Design review of a minibinder against an Xre/MbcA/ParS-like antitoxin

The target was the antitoxin Xre/MbcA/ParS-like toxin-binding domain-containing protein from Gammaproteobacteria.

Target sequence, possibly a single domain of the protein: MGTKDNEGVDRRAVAIKAVFTLLDRWGIPEEDRIAFLHISSMDELKTMPLEKLVVFVIIHRYALALLGEERAYLWMTSPNLYFDGKTPAEHCIENQGGAREVEAYLARFV

Starting design, an 81-residue minibinder: MSRPLRRLKGIIQPYKWILEAAADKYARRKREAERLIERVIDELFRLVDGLSDDSSEEEIERVEREIRRKARRAKREIRRM

In silico complex, binder last:
């Protein structure tokens, strides 16, 4: 839904900004971002389901709560046997449902 | 090693980082916390080493619950250091 909330905040614009901040901090190259988000073009950001953007914010919130800021970013880019030796970020790129799987994985530690 | 066993070992990695984060945040005696973390993580890997490719889902789930229990107990101990 593109409707602003009660305070005039565009929730989609906020989510997009938050996700791209995370992509910068995770070190996801610009050429990989379309693949990471599993979209066909950046125009799709205007219409994709909001929950698909929000999942990345949720992943980071769990990682922050569990590990603190520095380790949260390091964890996202560290190989993990749970993902067959891929980093969580690589798992997200390579698998359309990968972000939801990473979220579910972190939830087991909360 | 089978995929279920690899995944179980993959759960131990976050617990190591969780314990280290707790030590950084809470422990006054950080060297003692580091030694505890080393002992606990070694113990967690030994629990997984006790399983085989023939182990049932029930056995794997039981070991996972034990890993969670031991890791959470260690975290509480670190918070008191």
């Amino acid at each position: 839904m593109g409707t602003k909330d009660n305070e005039g905040v565009d929730r989609r614009a906020v989510a997009i900004k938050a996700v791209f901040t995370l992509l910068d901090r995770w070190g996801i190259p610009e050429e990989d971002r379309i693949a990471f988000l599993h979209i066909s073009s950046m125009d799709e950001l205007k219409t994709m389901p909001l929950e698909k953007l929000v999942v990345f914010v949720i992943i980071h919130r769990y990682a922050l709560a569990l590990l603190g800021e520095e380790r949260a970013y390091l964890w996202m880019t560290s190989p993990n046997l749970y993902f067959d030796g891929k980093t969580p970020a690589e798992h997200c790129i390579e698998n359309q449902g990968g972000a939801r799987e990473v979220e579910a994985y972190l939830a087991r530690f909360v | 090693m089978s995929r279920p066993l690899r995944r179980l070992k993959g759960i131990i990695q976050p617990y190591k980082w969780i314990l280290e984060a707790a030590a950084d945040k809470y422990a006054r005696r950080k060297r003692e916390a580091e030694r505890l973390i080393e002992r606990v993580i070694d113990e967690l890997f030994r629990l997984v080493d006790g399983l085989s490719d023939d182990s049932s889902e029930e056995e794997i789930e039981r070991v996972e619950r034990e890993i969670r229990r031991k890791a959470r107990r260690a975290k509480r101990e670190i918070r008191r250091m």

All structures and effects on binding were computed predictions, and none was measured.

The first candidate, Arg29Asp, was predicted to bind about as tightly as the starting design. The edit reversed a charge on a binder loop, where neither side chain made steady contact with the target. Elsewhere, binder Arg68 lost its hydrogen bond to the backbone of target Arg108, at no evident cost. The starting sequence remained the working design.

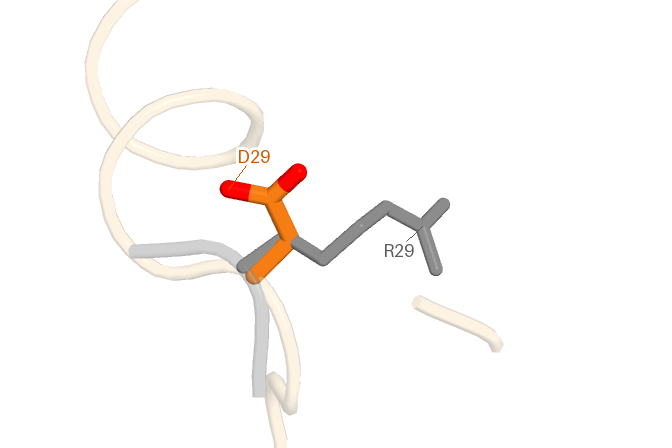
Arg29Asp has no target residue near enough to draw; close-ups show old side chains in gray, new ones in orange and target residues in blue. These views use one predicted model apiece and draw its polar contacts as dashes; only those that persist from model to model count as bonds in the text.

Had Trp17Ile+Arg68Asp gone ahead, predicted binding would have fallen far below that of the working design. In binder helix 1, Trp17 had lain against target Leu67, Arg71, Leu74, Trp75 and Ser78, whereas isoleucine only grazed Leu67. In helix 3, Asp68 formed a salt bridge with target Arg108, whose backbone now accepted a hydrogen bond from binder Arg72. Losing the broad indole ring was the likelier cause, although the edits were not tested separately. Both were dropped.

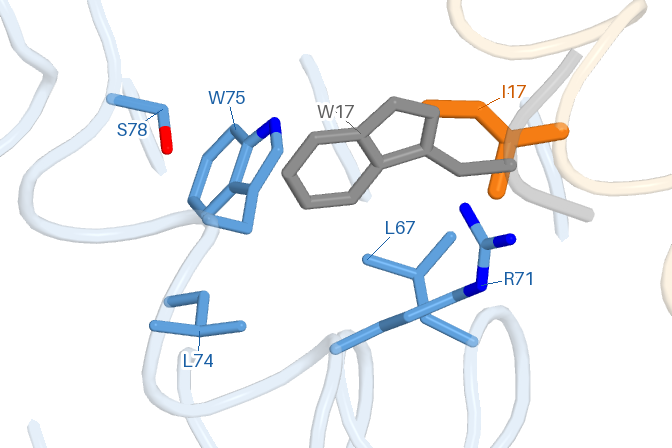
Trp17Ile is shown with target Leu67, Arg71, Leu74, Trp75 and Ser78.

Versus the working design, Arg3Lys was predicted to bind about equally well. Lysine preserved the positive charge near the start of helix 1 and the salt bridge to target Asp84. The hydrogen bond from binder Arg68 again disappeared without apparent penalty. The edit was not kept.

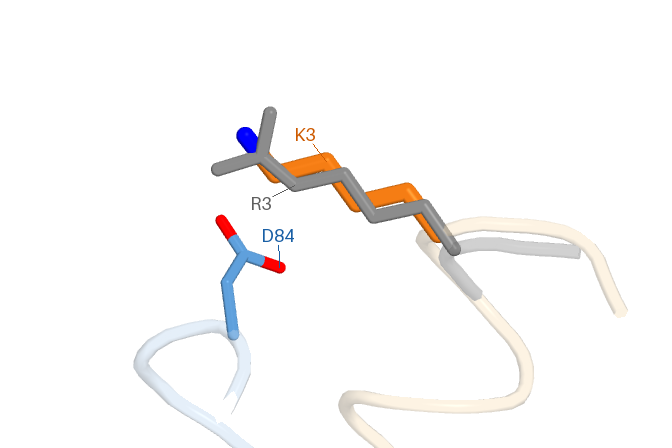
Arg3Lys is shown with target Asp84.

For Arg68Phe, the computed verdict on binding was strongly favorable. Arginine had offered a hydrogen bond to the backbone of target Arg108, while phenylalanine rested against both Arg108 and Phe109. An aromatic ring probably suited this spot because it could cover nonpolar surface in place of a dispensable polar contact. In binder helix 1, Gln13 gained a hydrogen bond to the backbone of target Leu81, and Pro14 lost contact with target Tyr105. This candidate became the working design.

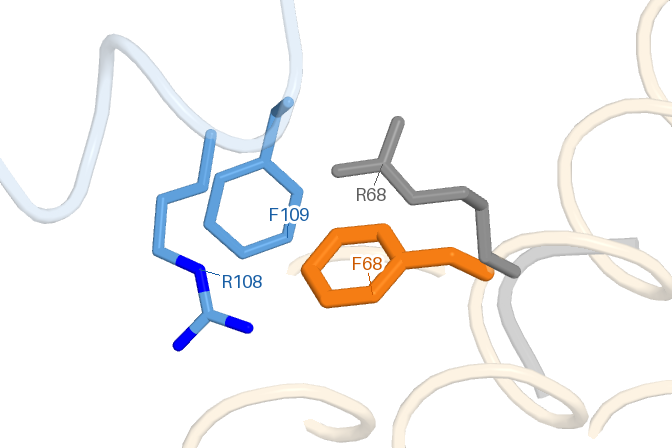
Arg68Phe is shown with target Arg108 and Phe109.

On the next prediction, Ile18Val made binding much weaker. Ile18 in helix 1 had reached target Leu66, Leu67 and Phe109, but valine, one carbon smaller, reached only Leu67. Binder Gln13 also lost its bond to target Leu81. The size of the penalty suggested that this hydrophobic patch needed to be closely filled, and Ile18 stayed.

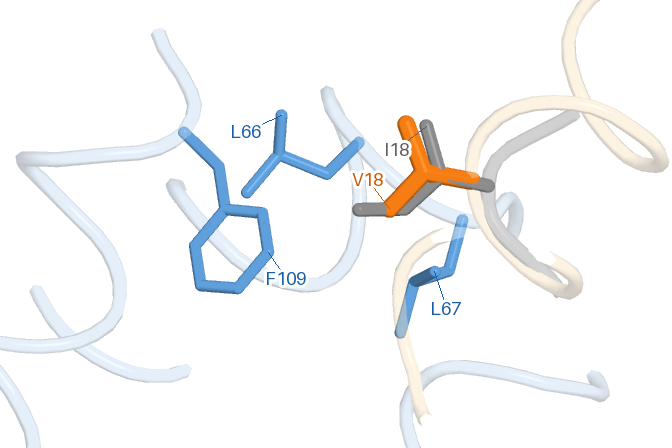
Ile18Val is shown with target Leu66, Leu67 and Phe109.

The Gly10Val+Tyr15Gln candidate was predicted to bind far less tightly than the working design. In helix 1, the Gly10 backbone had formed a hydrogen bond with target Tyr105, and Tyr15 had leaned on target Phe109. The candidate could not be placed reliably on the target, so its contacts were unknown. Valine may have crowded a close approach that glycine allowed, or glutamine may have sacrificed useful aromatic packing. Neither edit was retained.

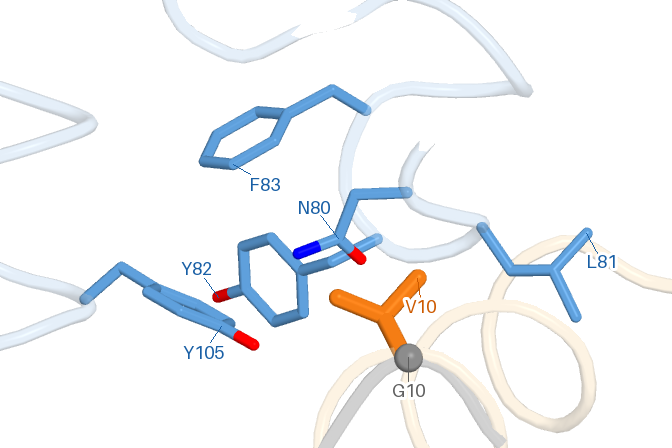
Gly10Val is overlaid on the earlier design's pose, with target Asn80, Leu81, Tyr82, Phe83 and Tyr105.

If Glu64Lys+Phe68Tyr had been adopted, predicted binding would have been weaker. Both helix 3 positions faced target Arg108. Lysine removed the salt bridge made by Glu64 and found no steady partner, while tyrosine only brushed Arg108 and gave up the packing against target Phe109. Charge repulsion, an awkwardly placed hydroxyl or both could have been responsible. The working design was unchanged.

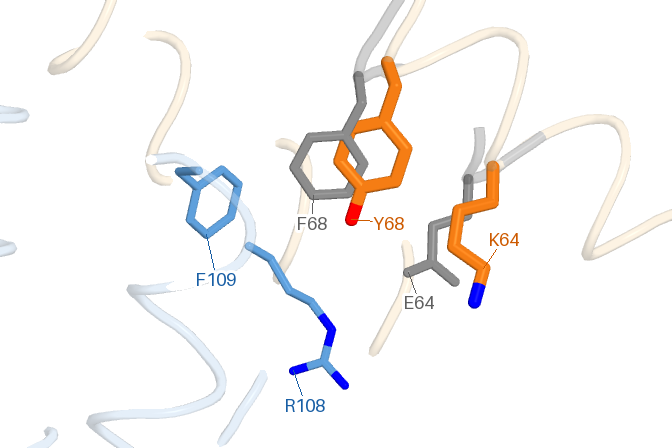
Glu64Lys+Phe68Tyr is shown with target Arg108 and Phe109.

Compared with the working design, Pro14Met+Tyr15Trp bound better in the prediction. Pro14 had touched only target Phe109, whereas methionine extended to Leu67, Trp75 and Tyr105 as well. Trp15 met target Phe109 as tyrosine had. Binder Trp17 picked up contact with target Ser78, and binder Gln13 lost its hydrogen bond to the backbone of target Pro79. Wider nonpolar coverage and the removal of a proline from helix 1 were plausible benefits, but neither edit could be credited alone. Both entered the working design.

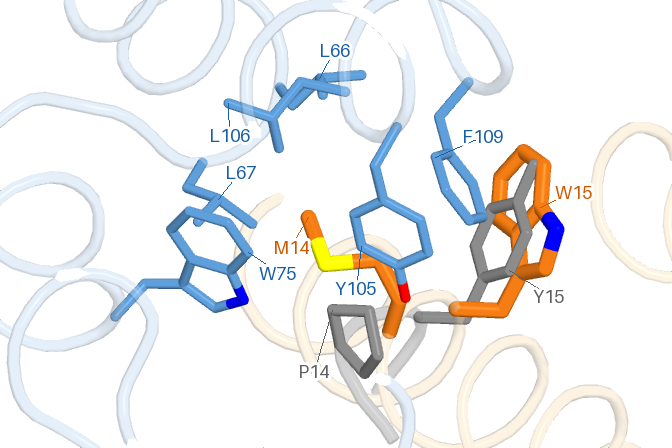
Pro14Met+Tyr15Trp is shown with target Leu66, Leu67, Trp75, Tyr105, Leu106 and Phe109.

For Glu64Asp, the predicted effect on binding was neutral. The shorter acid still formed the salt bridge from helix 3 to target Arg108, suggesting that this pairing tolerated a small change in reach. Glu64 was retained.

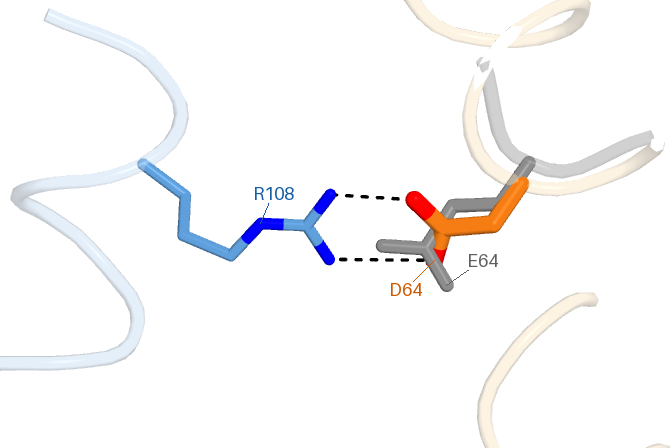
Glu64Asp is shown with target Arg108.

As modelled, Arg7Leu+Ile11Leu left binding essentially unchanged. Both helix 1 positions still lay against target Tyr82, and Leu11 kept the contact with target Phe109 while adding Arg108. Binder Arg6 also settled against target Leu81. The added contacts brought no evident benefit, and the pair was set aside.

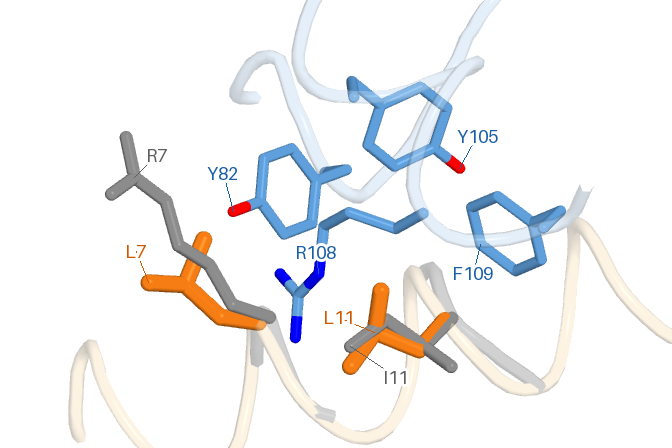
Arg7Leu+Ile11Leu is shown with target Tyr82, Tyr105, Arg108 and Phe109.

The Met14Arg+Phe68Leu candidate was computed to bind much less tightly than the working design. Arg14 still reached target Trp75, Tyr105 and Phe109, though not Leu67, and brought a charge into largely nonpolar surroundings. Leu68 scarcely met target Arg108 and no longer covered Phe109. Binder Trp17 lost target Ser78, and binder Arg72 lost its bond to the backbone of target Arg108. Burying a charge and removing a ring were both plausible costs, and both edits were discarded.

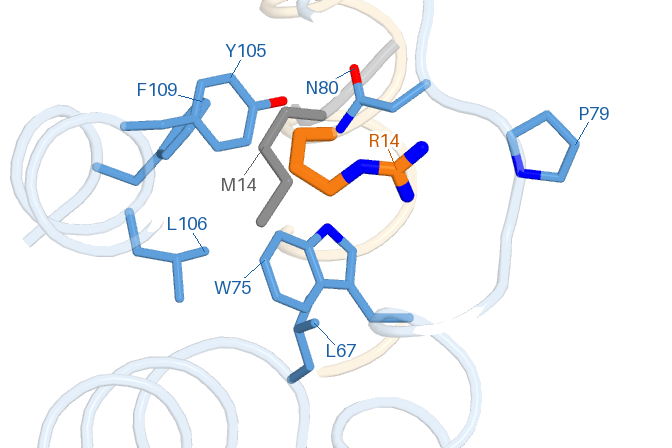
Met14Arg is shown with target Leu67, Trp75, Pro79, Asn80, Tyr105, Leu106 and Phe109.

Had Arg72Asp gone ahead, it would have roughly matched the working design in predicted binding. Arg72 in helix 3 had donated a hydrogen bond to the backbone of target Arg108, and aspartate made no lasting contact. That bond therefore appeared to contribute little. The edit was not carried forward.

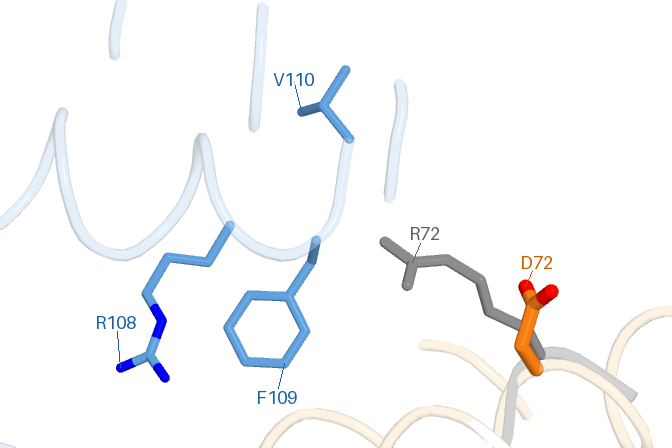
Arg72Asp is shown with target Arg108, Phe109 and Val110.

Against the working design, Arg6Gln+Glu20Arg was expected to bind about equally well. In helix 1, Arg6 had only skimmed target Leu81 and Asp84, while glutamine packed against Leu81 and formed hydrogen bonds to its backbone and to Asp84. Binder position 20 hardly reached target Arg71 with either charge. The new bonds may simply have replaced bonds to water, and neither edit was kept.

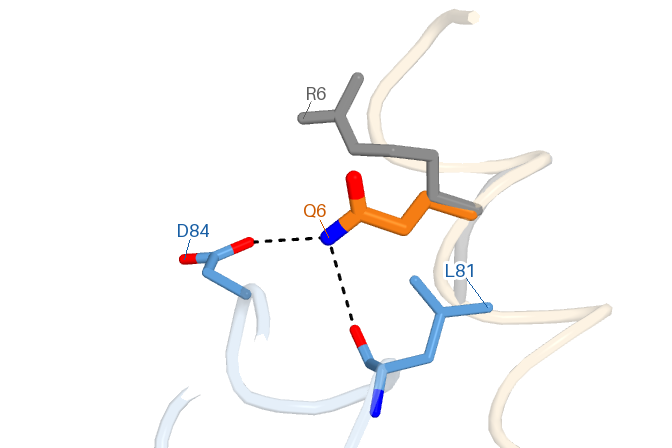
Arg6Gln is shown with target Leu81 and Asp84.

For Arg7Trp, the computed binding verdict was neutral. Tryptophan rested on target Tyr82 just as arginine had, so the large ring found no new partner from this part of helix 1. Arg7 stayed.

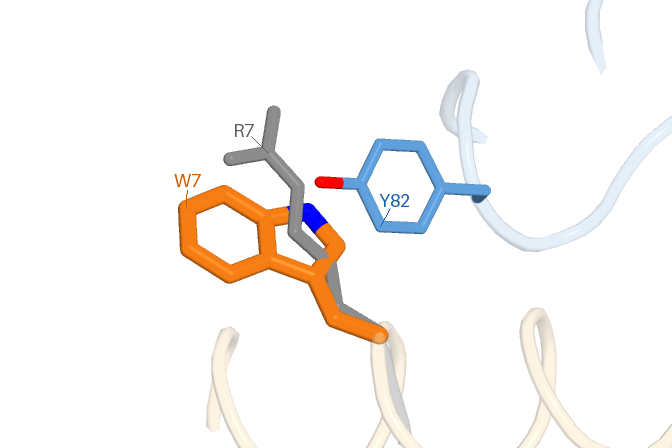
Arg7Trp is shown with target Tyr82.

According to the prediction, Ser55Ala made no appreciable difference to binding. Neither serine nor alanine engaged the target from this binder loop, so removing the hydroxyl cost no interface contact. The working design stood.

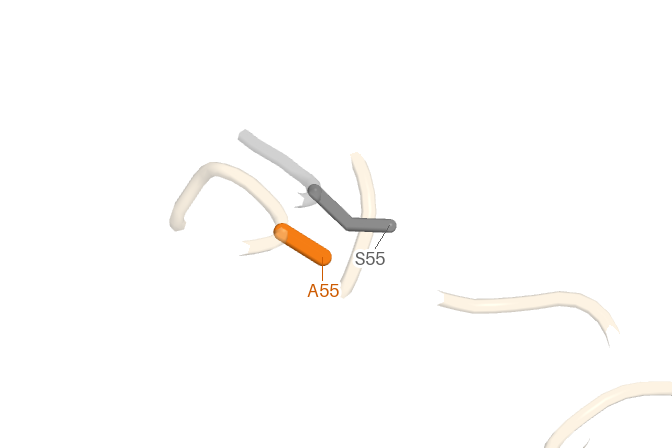
Ser55Ala is shown with no target residue close enough to draw.

The Met14Leu candidate was predicted to bind about as tightly as the working design. Leucine kept the contacts from helix 1 to target Trp75, Tyr105 and Phe109 but lost Leu67. Reaching target Leu67 from here thus seemed optional, which pointed to the charge or to Phe68Leu as the likelier problem in Met14Arg+Phe68Leu. Met14 was retained.

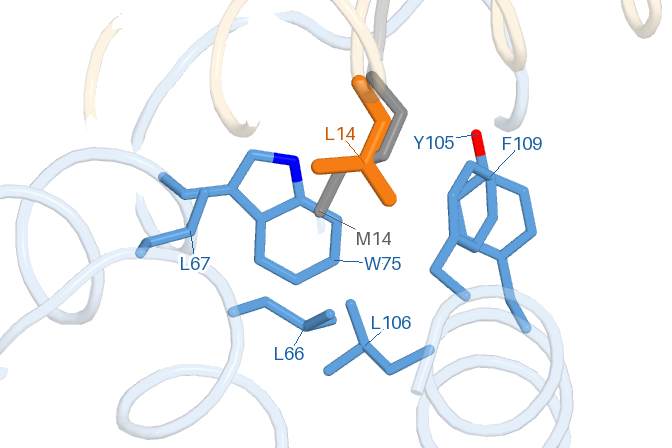
Met14Leu is shown with target Leu66, Leu67, Trp75, Tyr105, Leu106 and Phe109.

The best design overall carried Pro14Met+Tyr15Trp+Arg68Phe. It was predicted to bind far better than the starting design, and its interface was modelled with confidence.

Final sequence: MSRPLRRLKGIIQMWKWILEAAADKYARRKREAERLIERVIDELFRLVDGLSDDSSEEEIERVEREIFRKARRAKREIRRM

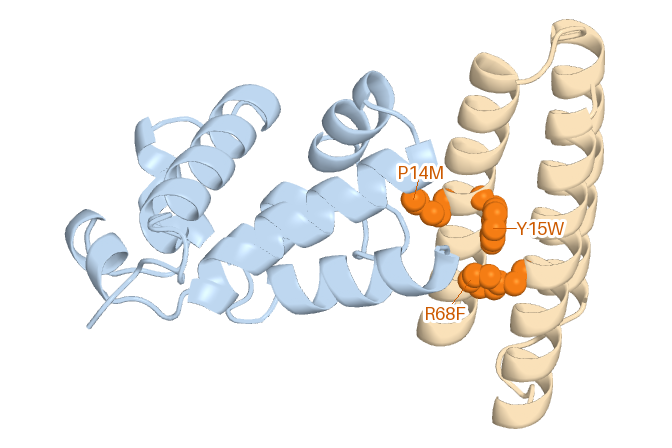
The final complex is shown with the target in pale blue, the binder in pale orange and side chains that differ from the start as orange spheres.

The predictions favored a binder that covered the target's hydrophobic surface around Leu66, Leu67, Trp75, Tyr105 and Phe109. Single edits gave the firmest support to isoleucine at binder position 18 and to phenylalanine at 68, against target Arg108 and Phe109. Paired edits suggested keeping tryptophan at 17, glycine at 10 and an aromatic residue at 15. Methionine and leucine served about equally at 14, as did either acid at 64. Edits at binder positions 3, 6, 7, 11, 20 and 72, or in the loops, changed little, even when they added contacts.

The predictions argued most directly against shortening binder Ile18. With less certainty, because the edits came in pairs, they also disfavored shrinking Trp17, adding bulk at 10, putting glutamine at 15, placing a positive charge at 14 or 64, and exchanging Phe68 for tyrosine or leucine.